How does a small helical protein recognize a surface that is partly charged and partly greasy? Our target, the ferric uptake regulation protein of Gammaproteobacteria, posed that problem, with basic, acidic, polar and hydrophobic side chains all crowded into one site. A binder had to make up for the water it stripped from the charges while also fitting the nonpolar parts.

The target sequence was: MTETELLIKKVGLKVTSARVKILTMLEFANPRHLSAEDIYKQLLDEGETLGLATVYRVLNQFADTGLVTRHNFEGNSAIFERASGHHDHLICQSCGKIIEFNDPVIDTRLEEIAKEYHLKLTTKDLALFGKCQCEDHNSSNDN

The starting minibinder, 67 residues long, was: GQLDRAETYAEIRAMFEAVKKRNGGYLTLQDFYDVLVRFYALHPNLDEEDKDMADQVLDQVFAEVRQ

Folding the sequences together gives this model.
Amino acid sequence: MTETELLIKKVGLKVTSARVKILTMLEFANPRHLSAEDIYKQLLDEGETLGLATVYRVLNQFADTGLVTRHNFEGNSAIFERASGHHDHLICQSCGKIIEFNDPVIDTRLEEIAKEYHLKLTTKDLALFGKCQCEDHNSSNDN
Amino acid sequence: GQLDRAETYAEIRAMFEAVKKRNGGYLTLQDFYDVLVRFYALHPNLDEEDKDMADQVLDQVFAEVRQ
């Protein structure tokens, strides 16, 4: 049993070829964010006969179980990525670029805030929106 | 399956037609997704054969009504 198959079984979903292929695509996607249409088109190119409705159904099940994160960014159809659990997003409202980041100082401070209100932090969903000040992202270093 | 195809087609078509009329004759991919979610919320516990048939009908009707 592959690692992908074990992940699907662990969250209580039946292991099917469709689920394995879709989760695998998301694990190796570059760019990391895919729409359901992107996934559907790639499956067709690989000779699969899955319909768009099936692709959405699988993606929704993955999102409901935490294997996948669904994003509804401004002006776009829903996009999906493999849940990694510990990265945040910075979205450029000018060009739509999605920048992934992970900053332990921010994570630590959020845990301290939760403790101040007597909560143990279990999940985080942080998305920051801005406008880029460069016309060409290759000419600047965002770090 | 247990789900009647003709009744499923009629139900799904009515859902898409209502959304299209509300939008002024237009369907988006978000509308497709919203109909899909609503259909499966109304029909919990379908077996895999019925789900496969319903998926086929959803795809078929969306293509037909969107034109």

Every structure and every effect on binding described here came from computation, not from experiment.

At the start, the binder's second helix laid mostly hydrophobic side chains against target Glu37, Leu52, Ala53, Tyr56 and Arg57. Its third helix brought charges, including Asp52 and Asp55, which formed salt bridges with Arg57. Each step changed one residue of the current lead, the best design up to that point.

We began with V19A, which our model suggested did not affect recognition of the target. Position 19 sat in the binder's first helix, where neither valine nor alanine made lasting contact with the target, so the starting design remained the current lead.

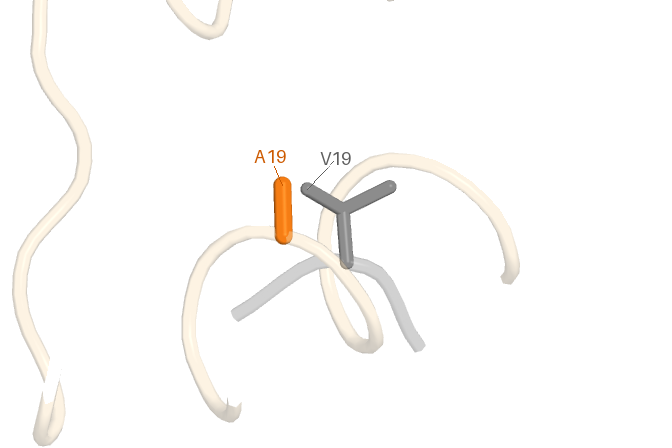
V19A is shown with no target residue near enough to draw; in the close-ups, the old side chain is gray, the new one orange and target residues blue. The close-ups each come from a single predicted structure, whose polar contacts are dashed; a bond that most other predictions lack is treated as absent in the text.

With D59A, in the third helix, predicted binding was far stronger than for the current lead. Asp59 had rested against target Gly51, Leu52 and Ala53 and hydrogen-bonded to the backbone of the latter two, whereas alanine made no persistent contact. Elsewhere, binder Phe32 left target Tyr56 and binder Leu58 left Ala53, but binder Tyr33 gained packing on Leu52 and Glu37, along with a hydrogen bond to that glutamate. Perhaps burying a carboxylate against an uncharged patch had cost more than its hydrogen bonds repaid. We carried D59A forward.

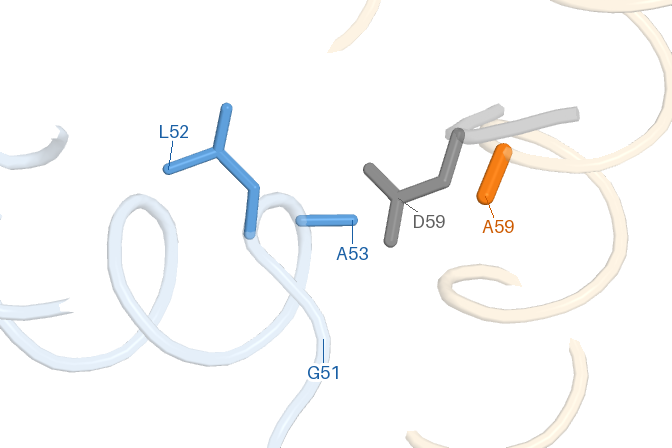
D59A is shown beside target Gly51, Leu52 and Ala53.

The next mutation, D55W, was predicted to reduce affinity sharply. From the third helix, Asp55 had packed against target Ala53, Thr54 and Arg57, with a hydrogen bond to the threonine and a salt bridge to the arginine. With tryptophan, the model could not place the binder reliably. A bulky, neutral ring presumably fitted neither the space nor the charge.

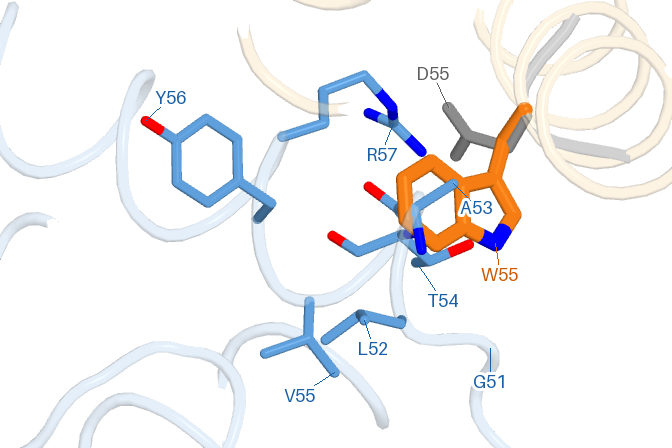
D55W is overlaid on the earlier pose, along target Gly51 through Arg57.

From what the model said, Y33D likely diminished binding. Tyr33, in the second helix, had reached target Glu37, Leu52 and Tyr56. Aspartate kept only Tyr56, though it added a hydrogen bond to Asn60 and a salt bridge to Arg70. Those polar contacts apparently could not replace the broad packing of an aromatic ring.

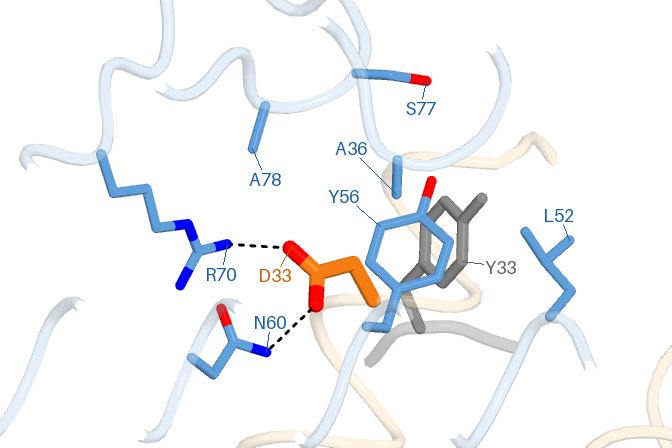
Y33D is shown with target residues including Leu52, Tyr56, Asn60 and Arg70.

Our model suggested that V37R greatly hindered recognition. Binder Val37, in the second helix, had only grazed target Tyr56 and Asn60. Arginine made a hydrogen bond to Tyr56, so the contacts alone did not explain the loss, but a long, charged side chain may have been hard to accommodate there.

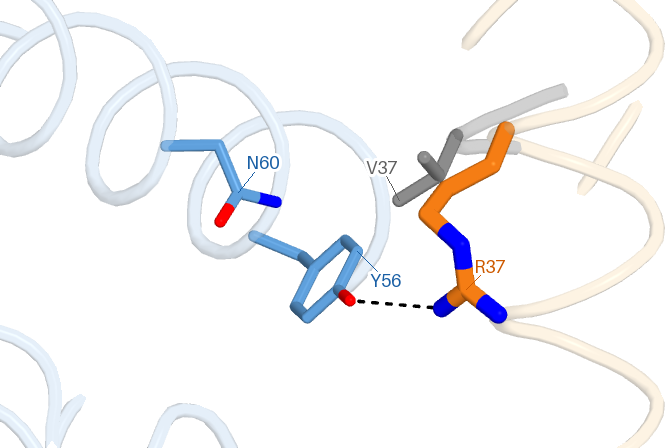
V37R is shown beside target Tyr56 and Asn60.

Predicted binding for K51R seemed far weaker than for the current lead. Lys51, in the binder's third helix, had leaned on target Arg57 with its charge close to Arg19, and the arginine variant gave no trustworthy complex. It kept a positive charge among positive neighbors, on a bulkier group that probably fitted less easily.

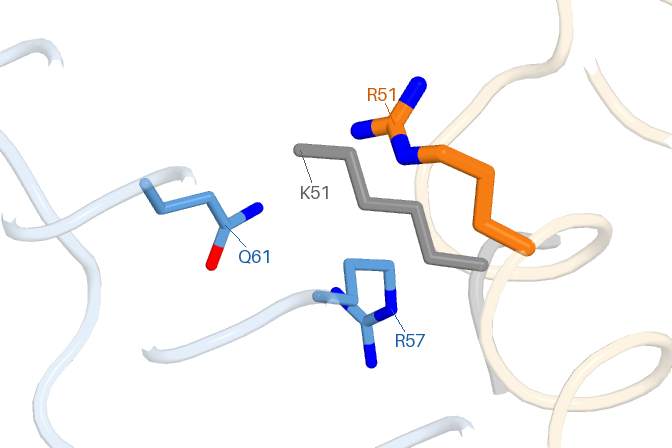
K51R is shown beside target Arg57 and Gln61.

L36I came out as roughly neutral for predicted affinity. Leu36, in the second helix, had packed against target Ala53, Tyr56 and Arg57. Isoleucine gave up Arg57 but held the others, while binder Val37 settled against Tyr56. Either hydrophobic shape seemed to serve, and the current lead kept its leucine.

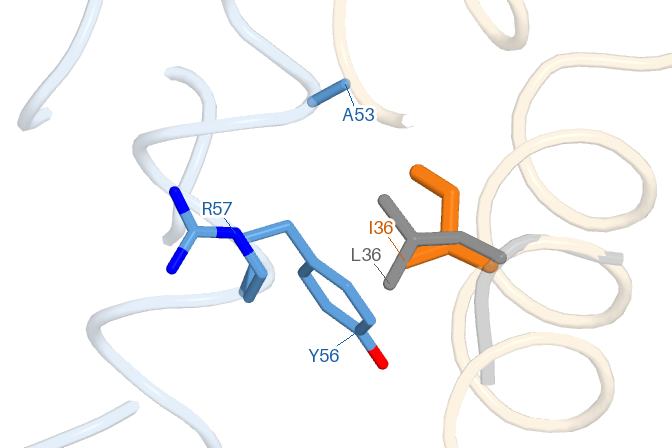
L36I is shown beside target Ala53, Tyr56 and Arg57.

According to the model, Y33R likely diminished binding a great deal. Arginine might in principle have paired with target Glu37, the tyrosine's hydrogen-bond partner, but no dependable pose emerged. Since both charges had now fared poorly here, the neutral ring's fit against Leu52 and Tyr56 probably mattered more than a salt bridge.

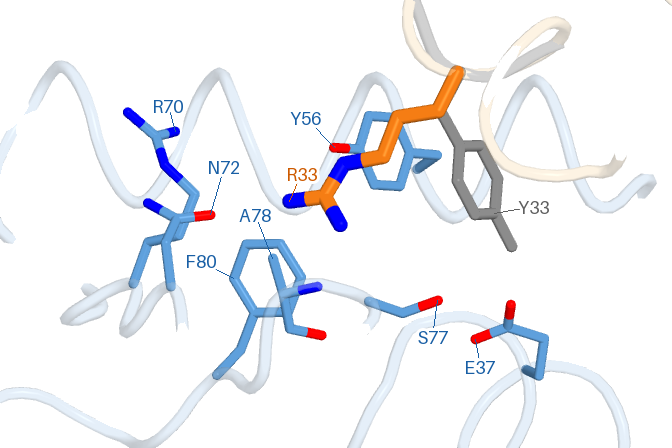
Y33R is overlaid on the earlier pose, near target residues including Glu37, Tyr56 and Arg70.

Our model suggested that D55G severely hindered recognition. Glycine removed the side chain that had engaged target Thr54 and Arg57, and the binder's placement became uncertain. Bulk alone therefore could not explain the results at position 55. Tryptophan and glycine both lacked the carboxylate, and glycine may also have loosened the helix.

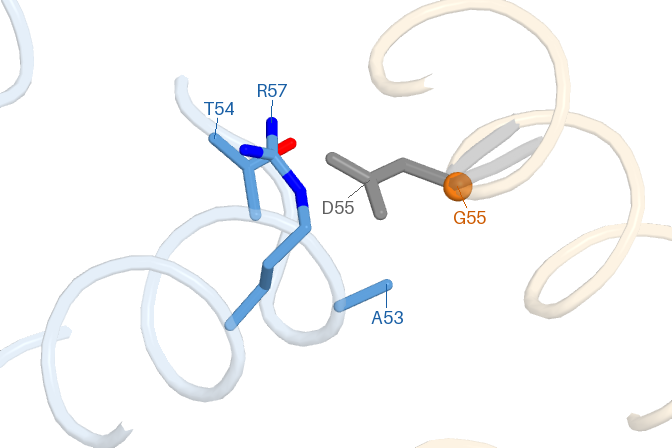
D55G is overlaid on the earlier pose, beside target Ala53, Thr54 and Arg57.

For K51M, predicted binding was stronger than for the current lead. Methionine still packed on target Arg57, without bringing a positive charge near Arg19. Binder Phe32 also regained Tyr56, while Tyr33 traded its contacts with Glu37 and Leu52 for hydrogen bonds to Asn60 and Arg70. Set beside the arginine result, this suggested that the position suited a flexible, uncharged chain. K51M joined D59A in the current lead.

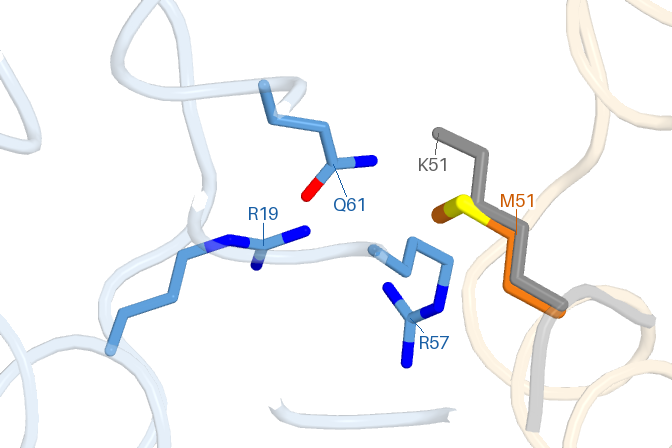
K51M is shown beside target Arg19, Arg57 and Gln61.

L36K registered as a large loss of predicted affinity. Leucine had nestled against target Ala53, Tyr56 and Arg57, but lysine left the model without a credible pose. Unlike isoleucine, it would have pushed a charge into a hydrophobic contact, and a positive one beside Arg57 at that.

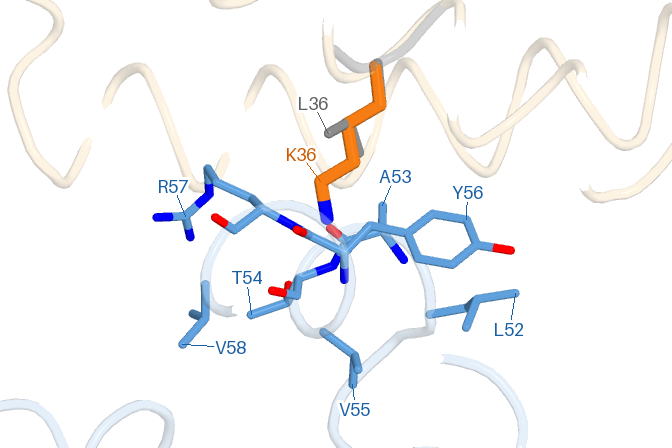
L36K is overlaid on the earlier pose, along target Leu52 through Val58.

From what the model said, E48F likely weakened binding greatly. In the current lead, Glu48 of the third helix lay against target Lys14 and formed a salt bridge with Arg19. Phenylalanine yielded no reliable arrangement, plausibly because it offered this basic patch bulk and no countercharge.

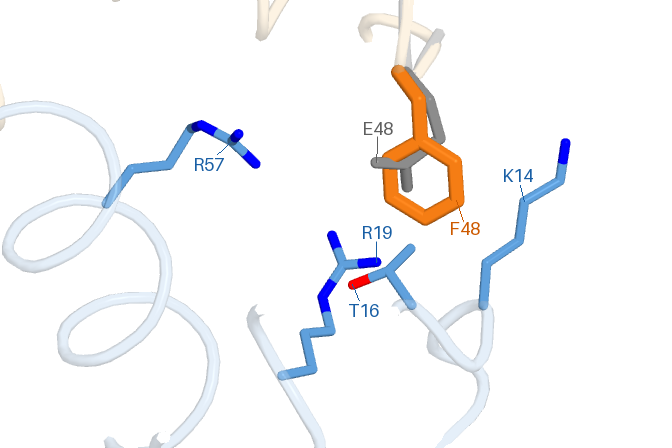
E48F is overlaid on the earlier pose, beside target Lys14, Thr16, Arg19 and Arg57.

Our model suggested that Y40F strongly hindered recognition. Both rings packed on target Arg57 from the second helix, but with phenylalanine, binder Phe32 lost target Leu52 and binder Leu36 lost Arg57. The hydroxyl may have helped seat the helix, although it had shown no hydrogen bond to the target, so the size of the loss remained unexplained.

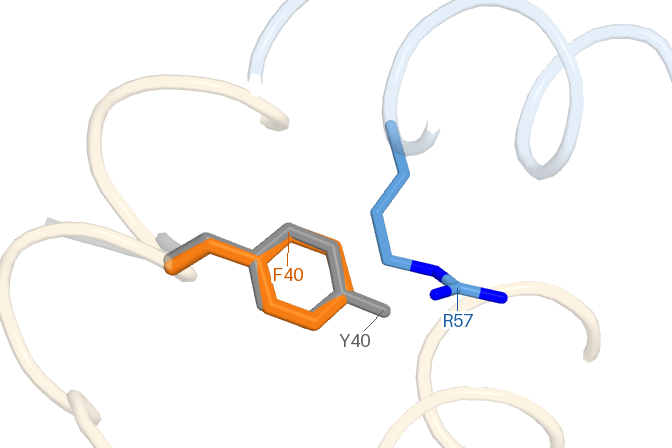
Y40F is shown beside target Arg57.

Predicted binding for E48L fell far below that of the current lead. Leucine merely brushed target Lys14, and the salt bridge to Arg19 was gone. A smaller hydrophobic group thus served no better than the ring, pointing to a need for polarity or charge.

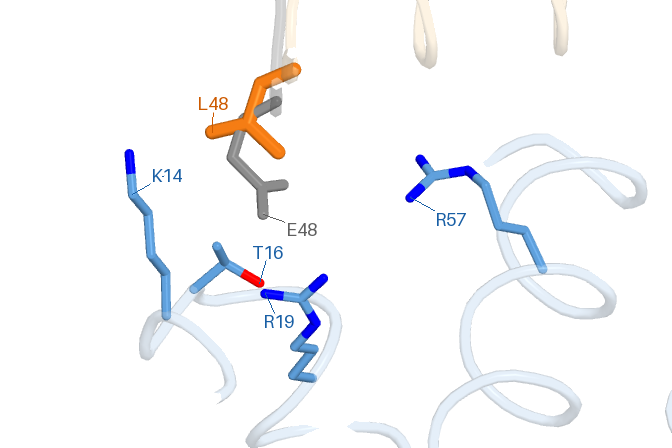
E48L is shown beside target Lys14, Thr16, Arg19 and Arg57.

E48Q was computed to reduce affinity heavily. Glutamine only skimmed target Thr16, Arg19 and Arg57, and binder Tyr33 lost its hydrogen bond to Asn60. Because glutamine kept nearly the shape of glutamate and stayed polar, this comparison argued that the negative charge itself was what counted.

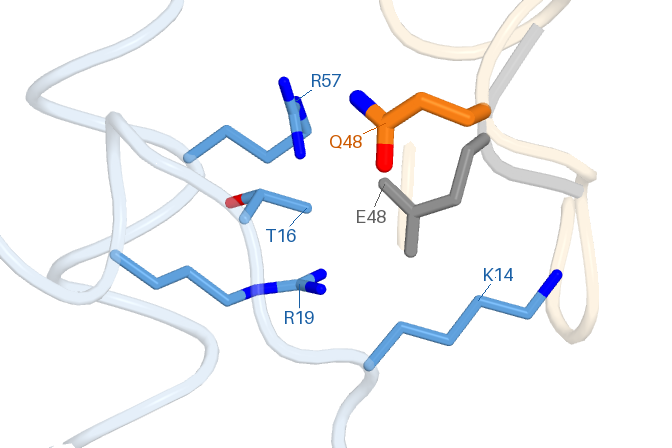
E48Q is shown beside target Lys14, Thr16, Arg19 and Arg57.

According to the model, V37A likely enhanced binding. Alanine, like valine, made only glancing contact with target Asn60. Binder Tyr33 returned to Leu52 and released Asn60 and Arg70, while Phe32 left Tyr56. The position's own contacts did not explain the gain, but given the arginine result, a small side chain may have left the second helix room to settle. We kept V37A.

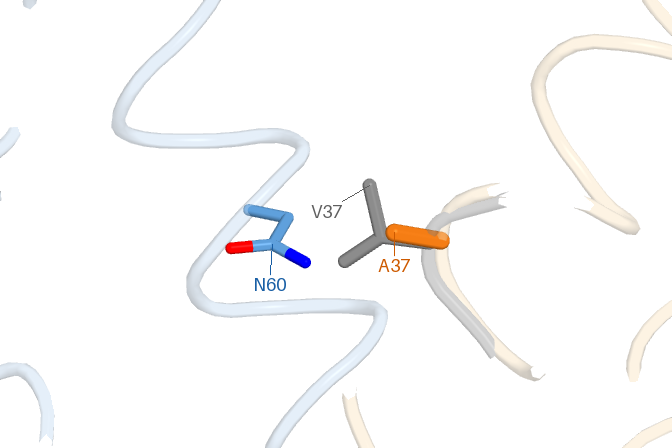
V37A is shown beside target Asn60.

The best design overall thus carried D59A, K51M and V37A. It had a confidently modelled interface and was predicted to bind far better than the starting design.

Its sequence was: GQLDRAETYAEIRAMFEAVKKRNGGYLTLQDFYDVLARFYALHPNLDEEDMDMADQVLAQVFAEVRQ

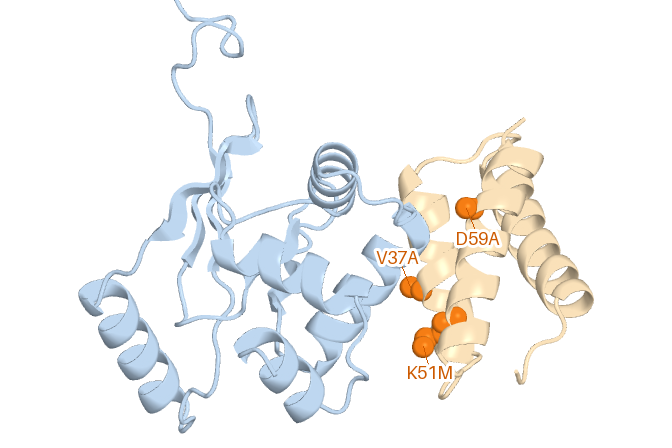
The final complex is shown with the target in pale blue, the binder in pale orange and the side chains changed from the start as orange spheres.

So what did this target want? The predictions favored acids facing its basic residues: binder Glu48 at target Arg19, and Asp55 at Thr54 and Arg57, supported by the untested Asp52. From the second helix they favored leucine or isoleucine at 36, tyrosine at 33 to span target Glu37, Leu52 and Tyr56, and tyrosine over phenylalanine at 40, against Arg57. Binder Leu29 and Phe32 added packing but were never varied. The predictions also preferred uncharged methionine at 51 and small alanines at 37 and 59. What they disfavored was losing the carboxylate at 48 or 55, placing a charge at 33, 36 or 37, keeping a positive charge at 51 beside the target's arginines, or pressing an acid from 59 against target Leu52 and Ala53.